# Designing a minibinder against an archaeal ArsR family regulator

The target is an ArsR family transcriptional regulator from a Hadesarchaea archaeon.

Target sequence: MGGMRKKALWLIFQEKPSRLLLFLKETGKKVYQTEISKKIDATFAHTLRILENMEKAGLIRSEKEGKVKYIYLTDVGSEVAAQIETIRRLIEISEIEQKITNIYESTVRGKLPTEIDREAVKREYIGLKRKLATFFSDPNHFIALKSRKVAAKIDMILAEVLGLPPGTEFTLQE

Starting binder: MTEEEKKAARDQLKLLKILFQLFGGGMDPKVKKAMKEIIDVNAPKVDEEFLEEMQELKDALFS

Here is the predicted structure of the unmutated complex.
């Protein structure tokens, strides 16, 4: 299941601070300070410490309207949140690249052509290519380029396995 | 290389420094590796003086 992809990436960073930043970025507007502790599942005291540190770092600002205090991202805070997403995407692409290698080692390398289950191998690699395709148009050019480069490894392996010319490109519709 | 590309690279490396300062004491090895990749991609795009500012981050990531 896909829970490992998103939940694990949160656990890789310090969870509460990174969830707070990404929540504020996703919301795109100011948020009540009292709502934040519920949203990031933290005590009020822990939430205040996180907010204090982020404000000292220039990532958020507080604004008081009457008796209510609001929190919003600064421009720098928004850019830091975007960098967290970039790092998460690099890790996900890197994990897919490791799976490409693991599948090759266990199902292809060292085997005679008659020993390879070509349809199972193709099914596995097309699945991974679909996951990579979600990054092909990433606004971060490095992410888009890296994901396409990793997908090209899949095409090269499949061409080898299926006896097709180098440079054959495998469609995601199959 | 354009001034816009150089500025974007500097800005990205500054953001990594902020991230490290915010999370550095407990960073997962996978996060450190991803930050290294971003540093390696952007380091050739910035001047040497800026790289000296980034040296503390590199030392902390690979120490």
């Amino acid at each position: 299941m896909g829970g490992m992809r998103k939940k694990a990436l949160w656990l890789i960073f310090q969870e509460k601070p990174s969830r707070l930043l990404l929540f504020l970025k996703e919301t795109g507007k100011k948020v009540y300070q009292t709502e934040i502790s519920k949203k990031i599942d933290a005590t009020f005291a822990h939430t205040l410490r996180i907010l204090e540190n982020m404000e000292k770092a220039g990532l958020i600002r507080s604004e008081k309207e009457g008796k209510v205090k609001y929190i919003y991202l600064t421009d720098v805070g928004s850019e830091v949140a975007a960098q967290i997403e970039t790092i998460r995407r690099l890790i996900e692409i890197s994990e897919i690249e490791q799976k490409i290698t693991n599948i090759y080692e266990s199902t292809v390398r060292g085997k005679l052509p008659t020993e390879i289950d070509r349809e199972a191998v193709k099914r596995e690699y097309i699945g991974l290519k679909r996951k990579l395709a979600t990054f092909f148009s990433d606004p971060n050019h490095f992410i888009a380029l890296k994901s396409r480069k990793v997908a090209a490894k899949i095409d090269m392996i499949l061409a080898e396995v299926l006896g097709l010319p180098p440079g054959t490109e495998f469609t995601l519709q199959e | 290389m354009t001034e816009e590309e150089k500025k974007a690279a500097r800005d990205q490396l500054k953001l990594l420094k902020i991230l490290f300062q915010l999370f550095g004491g407990g960073m997962d090895p996978k996060v450190k590796k991803a930050m290294k990749e971003i540093i390696d991609v952007n380091a050739p795009k910035v001047d040497e003086e800026f790289l000296e500012e980034m040296q503390e981050l590199k030392d902390a990531l690979f120490s």

All structures and binding effects here are computed, not measured.

## Along the binder's first two helices

The first candidate puts histidine in place of the binder's Leu19, methionine in place of Ala34 and isoleucine in place of Glu37. By the model's reckoning, it binds far more weakly than the template (the best design so far, here the starting binder). Leu19 rests on target Val80, Gln83 and Ile84, Ala34 meets target Leu90, and Glu37 pairs with target Lys146. The candidate cannot be placed reliably, though polar histidine plausibly suits that largely greasy patch poorly.

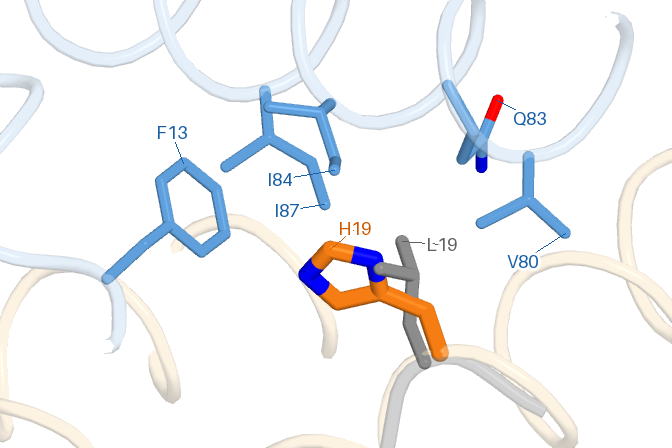
Histidine (orange) in place of Leu19 (gray), overlaid on the template's pose near target Val80, Gln83 and Ile84 (blue). Throughout, dashed lines are the polar contacts of just the one model drawn; only those that persist from model to model count as bonds in the text.

Threonine in place of Asp11, with alanine in place of Leu15, seems to enhance predicted affinity greatly. Asp11 had no stable partner, whereas threonine packs against target Glu79, which an aspartate might repel. Alanine keeps leucine's contacts with target Glu79 and Val80. Binder Gln12 and Leu16 loosen from target Gln83, but Ala34 gains target Ile87 and Ile38 gains target Thr86, suggesting that the binder settles differently. This candidate becomes the template.

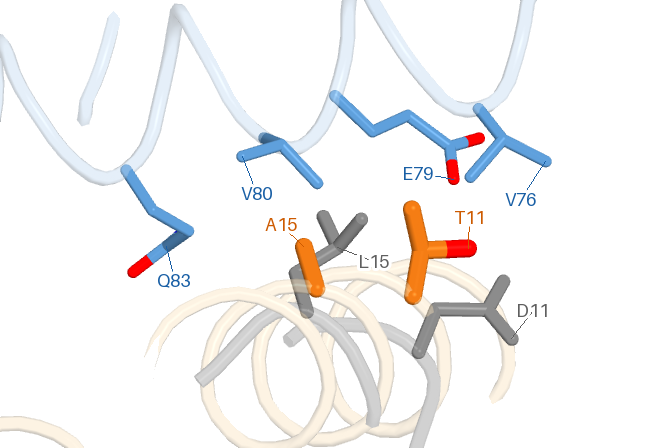
Threonine in place of Asp11 and alanine in place of Leu15, beside target Glu79 and Val80.

Next come tryptophan in place of Asp28 and tyrosine in place of Met35. Of template and candidate, the better predicted binder is the template, by far. The original residues only graze target Ile12 and Ile87, respectively. Large rings may not fit there, but no dependable pose emerges to show it.

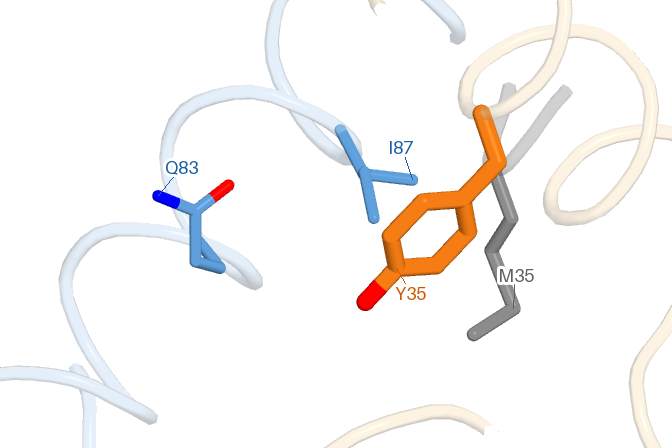
Tyrosine in place of Met35, near target Gln83 and Ile87.

With threonine in place of Gln12, alanine in place of Ile18 and phenylalanine in place of Leu22, the candidate is computed to bind more strongly than the template. Leu22 lay against target Ala57 and Leu59; the ring keeps Leu59 and reaches target Pro17, Asn53 and Met54, a mostly nonpolar surface suited to an aromatic. Thr12 and Ala18 make only slight contact. Binder Leu16 regains target Gln83, while Phe23 adds target Ile84 and a backbone hydrogen bond to target Gln14. Phe22 is a likely but unisolated contributor, and all three mutations enter the template.

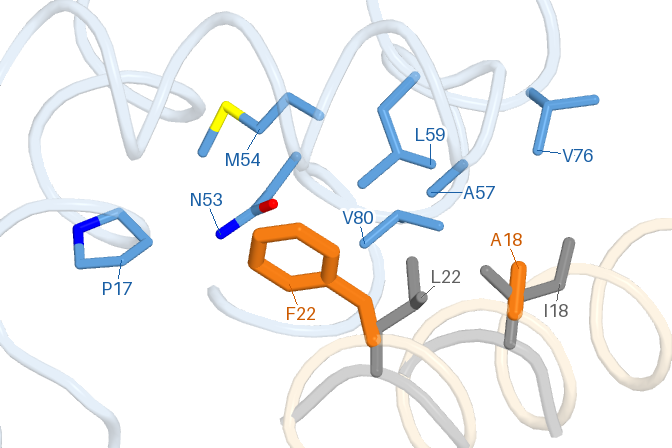
Phenylalanine in place of Leu22 and alanine in place of Ile18, with target Pro17, Asn53, Met54, Leu59 and Val80.

## Around the target's Ile12, Phe13 and Gln83

Glutamine in place of Thr12, with alanine in place of Val31, seems to diminish predicted affinity. Valine nestles against target Ile12, Phe13 and Ile87, which the shorter alanine only brushes. Glutamine, like threonine, hardly engages target Gln83. Binder Ala15 and Leu16 also lose packing, and Phe23 loses its hydrogen bond.

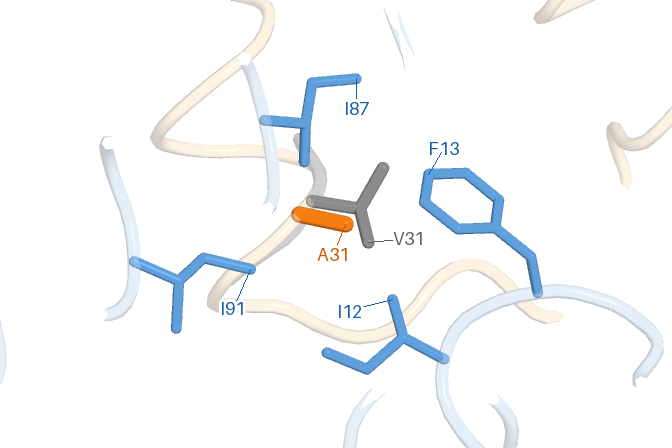
Alanine in place of Val31, facing target Ile12, Phe13 and Ile87.

Another candidate pairs alanine in place of Val31 with isoleucine in place of Glu53. Of the two designs, the model favors the template for binding. Binder position 53 has no steady target contact either way, so suspicion falls on alanine, which retains only target Phe13. A new backbone hydrogen bond between binder Asp28 and target Ile12 apparently does not compensate.

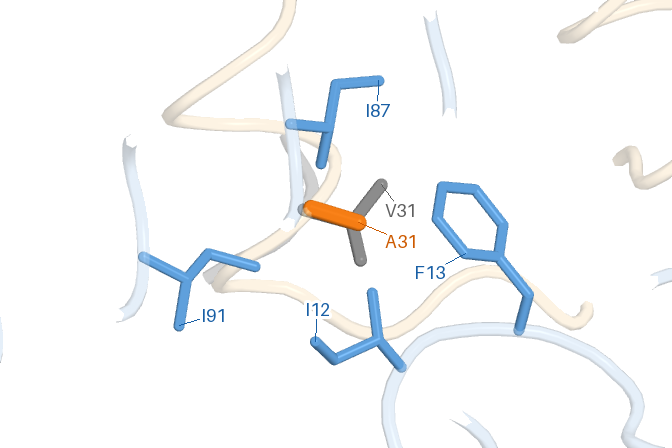
Alanine in place of Val31, with target Ile12, Phe13, Ile87 and Ile91.

Phenylalanine in place of Leu19 and serine in place of Phe23 give, by the model's reckoning, a far weaker binder. Phe23 spreads over target Phe13, Gln14, Pro17, Ser18, Leu21 and Ile84, while serine merely skims Gln14. Phe19 stays packed, trading target Gln83 for Ile87, so the missing ring at position 23 is the likelier cause.

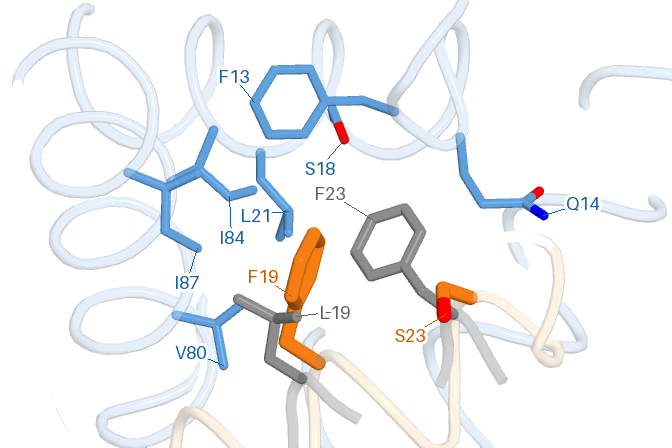
Phenylalanine in place of Leu19 and serine in place of Phe23, among target Phe13, Gln14, Leu21 and Ile84.

Glutamine in place of Thr12, aspartate in place of Gly25 and lysine in place of Glu52 together seem to lower predicted affinity. Glutamine now hydrogen-bonds to target Gln83, but binder Leu19 loses that residue and Phe23 loses its hydrogen bond. Positions 25 and 52 make no lasting target contact, although replacing a loop glycine could strain the binder.

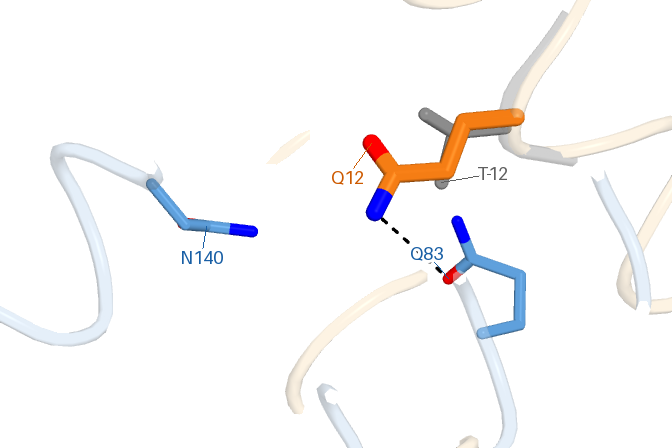
Glutamine in place of Thr12, near target Gln83 and Asn140.

Isoleucine in place of Ala15 comes with aspartate in place of Lys30. Between this candidate and the template, the far better predicted binder is the template. Ala15 sits against target Glu79 and Val80, where a branched side chain may crowd. Lys30 packs on target Ile91 and pairs with target Glu95, which aspartate would tend to repel. Without a trustworthy pose, both explanations remain inferences.

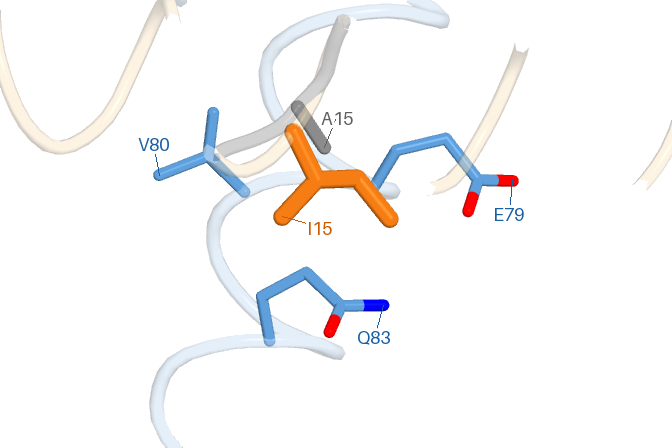
Isoleucine in place of Ala15, overlaid on the template's pose beside target Glu79 and Val80.

A candidate with glutamine in place of Thr12, aspartate in place of Gln21 and alanine in place of Val31 is modelled as a weaker binder than the template. Gln12 makes a backbone hydrogen bond with target Gln83, and binder position 21 stays free of steady contacts. Ala31 loses target Phe13 and only grazes target Ile12, Ile87 and Ile91, again suggesting an underfilled site.

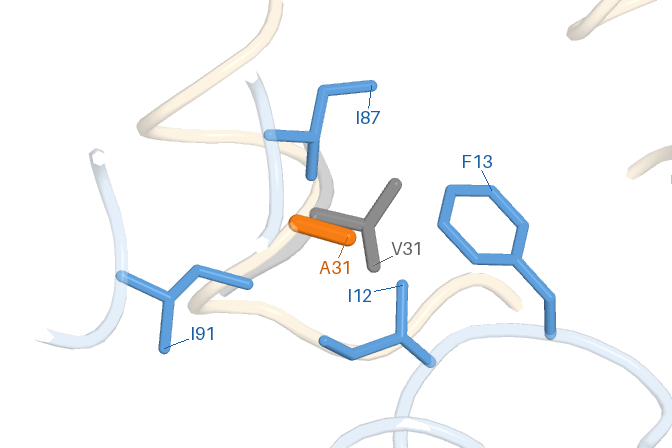
Alanine in place of Val31, beside target Ile12, Phe13 and Ile87.

## The hydrophobic face and its charged edge

Tyrosine in place of Leu16, arginine in place of Leu19 and methionine in place of Phe23 seem to cut predicted affinity sharply. Leu16 leans on target Gln83, while Leu19 and Phe23 share target Phe13 and Ile84. No convincing complex forms. Burying arginine's charge and removing the ring could each be costly.

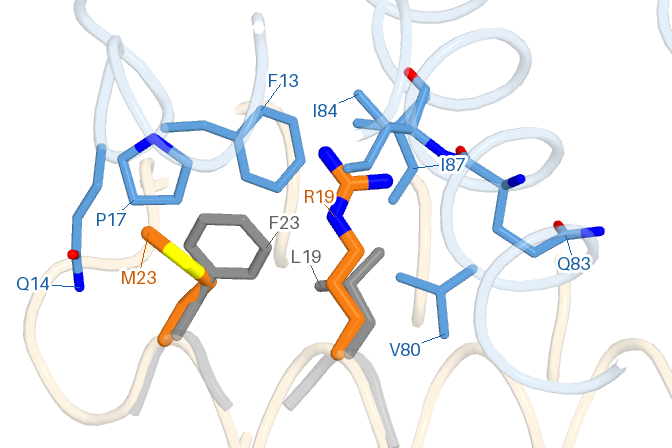
Arginine in place of Leu19 and methionine in place of Phe23, overlaid on the template's pose near target Phe13, Val80 and Ile84.

Phenylalanine in place of Asp28 is combined with tryptophan in place of Glu37. Of the two designs, the template is expected to bind far better. Phe28 meets target Ile12 just as aspartate does. Trp37 keeps target Phe142 and adds Leu90, but gives up the salt bridge to target Lys146, and binder Phe23's hydrogen bond disappears. These changes do not fully explain so large a drop.

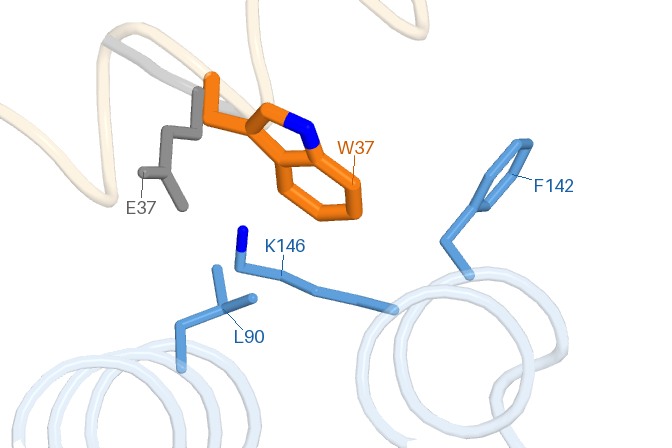
Tryptophan in place of Glu37, with target Leu90, Phe142 and Lys146.

Valine in place of Ala15, tyrosine in place of Ala18 and isoleucine in place of Val31 yield a far weaker binder by the model's reckoning. Val15 adds target Gln83, but binder Leu16 and Leu19 lose it, and Leu19 also leaves target Val80. Tyr18 only brushes target Leu9, and Ile31 slips off target Ile12 and Phe13. The added bulk may displace the binder, despite a new hydrogen bond from its Lys33 to target Ser94.

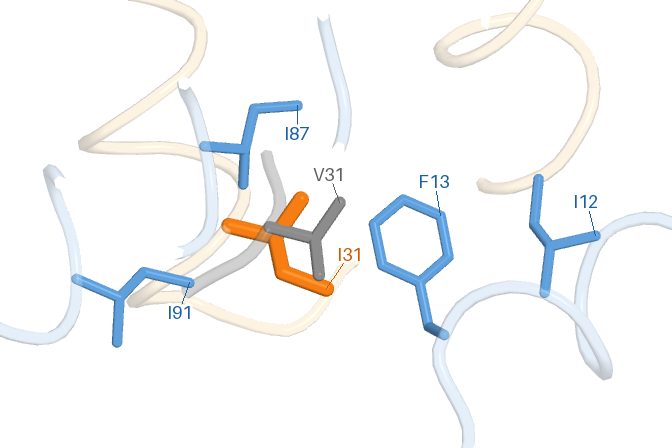
Isoleucine in place of Val31, near target Ile12, Phe13, Ile87 and Ile91.

Leucine in place of Phe23, histidine in place of Asp28 and lysine in place of Glu37 appear to diminish computed affinity greatly. Leucine keeps only target Phe13 and Gln14 from the ring's broad footprint, and histidine loses target Ile12. Lys37 brings a positive charge close to target Lys146, likely turning attraction into repulsion.

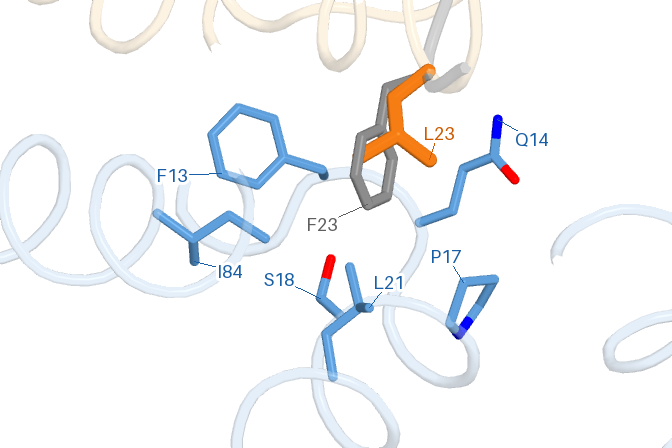
Leucine in place of Phe23, with target Phe13, Gln14, Pro17, Ser18, Leu21 and Ile84.

Next are isoleucine in place of Ala15, isoleucine in place of Met35 and glutamine in place of Glu37. Of template and candidate, the much stronger predicted binder is the template. Its Met35 now packs against target Ile87. The candidate finds no reliable pose, so crowding at position 15 and the lost charge at 37 are only possible causes.

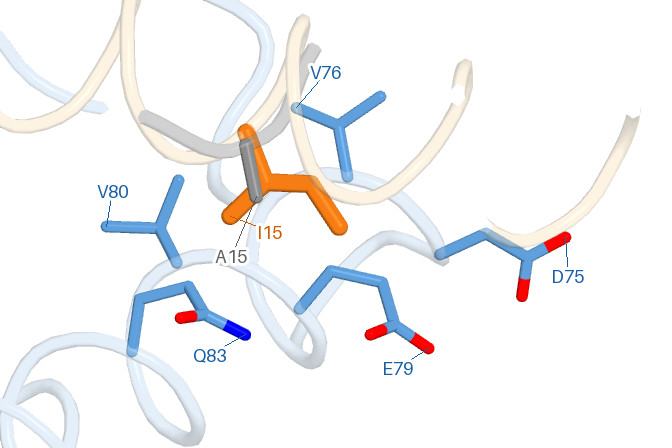
Isoleucine in place of Ala15, overlaid on the template's pose near target Val76, Glu79 and Val80.

With glycine in place of Ala15 and aspartate in place of Glu37, the candidate is modelled as about as good a binder as the template, which stays. Glycine only skims target Glu79, Val80 and Gln83. Aspartate keeps target Phe142 and the negative charge, but not the salt bridge, and binder Phe23 loses its hydrogen bond. Neither bond therefore looks indispensable.

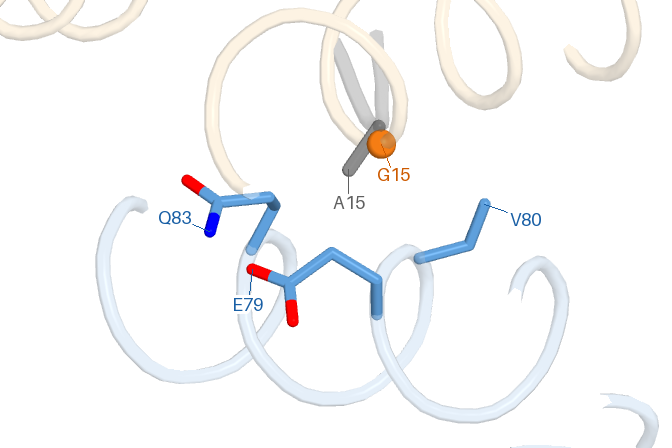
Glycine in place of Ala15, beside target Glu79, Val80 and Gln83.

Phenylalanine in place of Asp28, tryptophan in place of Lys30 and isoleucine in place of Ala34 seem to reduce predicted affinity severely. Tryptophan cannot reproduce lysine's charge pairing with target Glu95, and isoleucine may be too large where Ala34 meets target Ile87 and Leu90. The pose is too uncertain to tell.

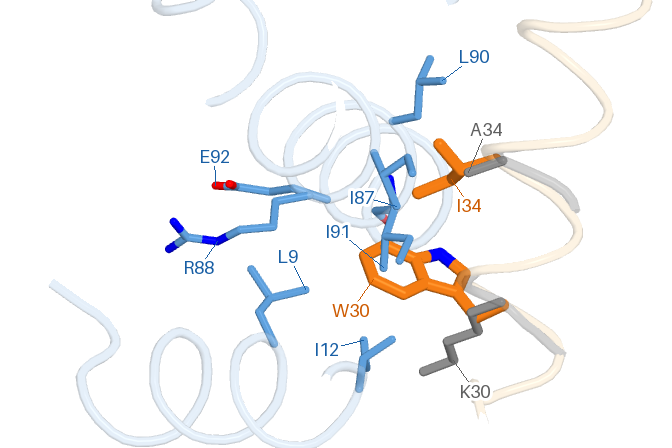
Tryptophan in place of Lys30 and isoleucine in place of Ala34, overlaid on the template's pose near target Ile87, Leu90 and Ile91.

Glutamate in place of Phe22 comes with arginine in place of Lys30 and isoleucine in place of Val31. Of the two designs, the template is the better predicted binder by a wide margin. Arginine preserves lysine's contacts, but glutamate reaches only target Ala57, abandoning the surface Phe22 covers. Ile31 loses target Ile12, and binder Phe23 parts from target Gln14 and Ile84. Lost hydrophobic packing is the probable cause.

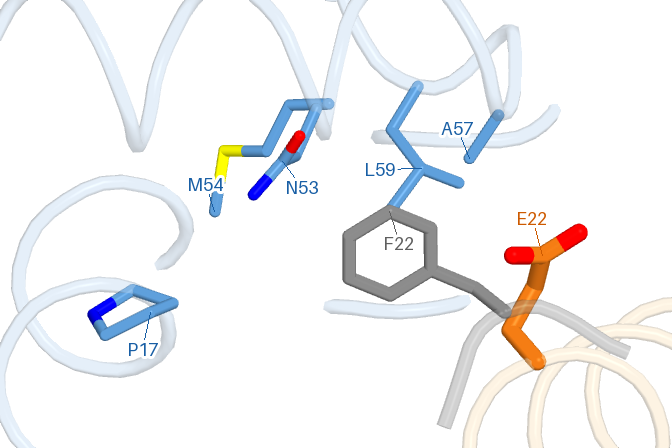
Glutamate in place of Phe22, with target Pro17, Asn53, Met54, Ala57 and Leu59.

## What the target asks of a binder

The best design carries Thr11, Thr12, Ala15, Ala18 and Phe22. It is predicted to bind far better than the starting binder, with a confidently modelled interface.

Final binder: MTEEEKKAARTTLKALKALFQFFGGGMDPKVKKAMKEIIDVNAPKVDEEFLEEMQELKDALFS

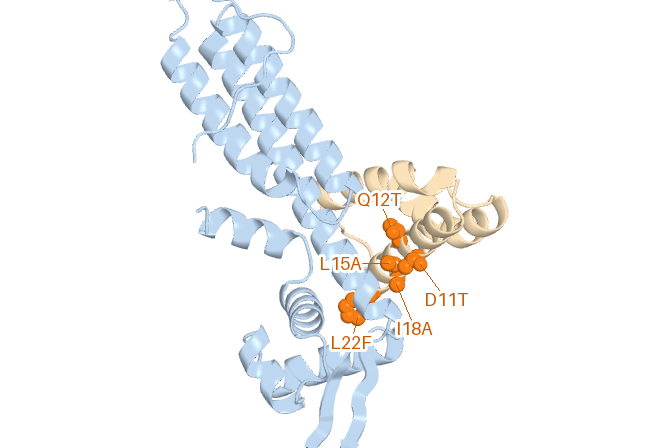
The final complex, with the target pale blue, the binder pale orange and side chains that differ from the start as orange spheres.

Because mutations always came in groups, single-position preferences are inferred. The predictions favor a hydrophobic center: binder Leu19 on target Phe13, Val80 and Ile84, Phe22 by target Pro17, Met54 and Leu59, and Phe23 spanning target Phe13 to Leu21. Valine suits position 31, between target Ile12, Phe13 and Ile87, where alanine and isoleucine both accompany weaker predicted binding.

They also favor small residues at binder positions 15, 18 and 34, and threonine at 11 and 12. At the edge, they favor a positive residue at 30, facing target Glu95, and an acidic one at 37, near target Lys146. They disfavor polar or charged residues in the center, smaller side chains at 23, branching at 15 and rings at 28.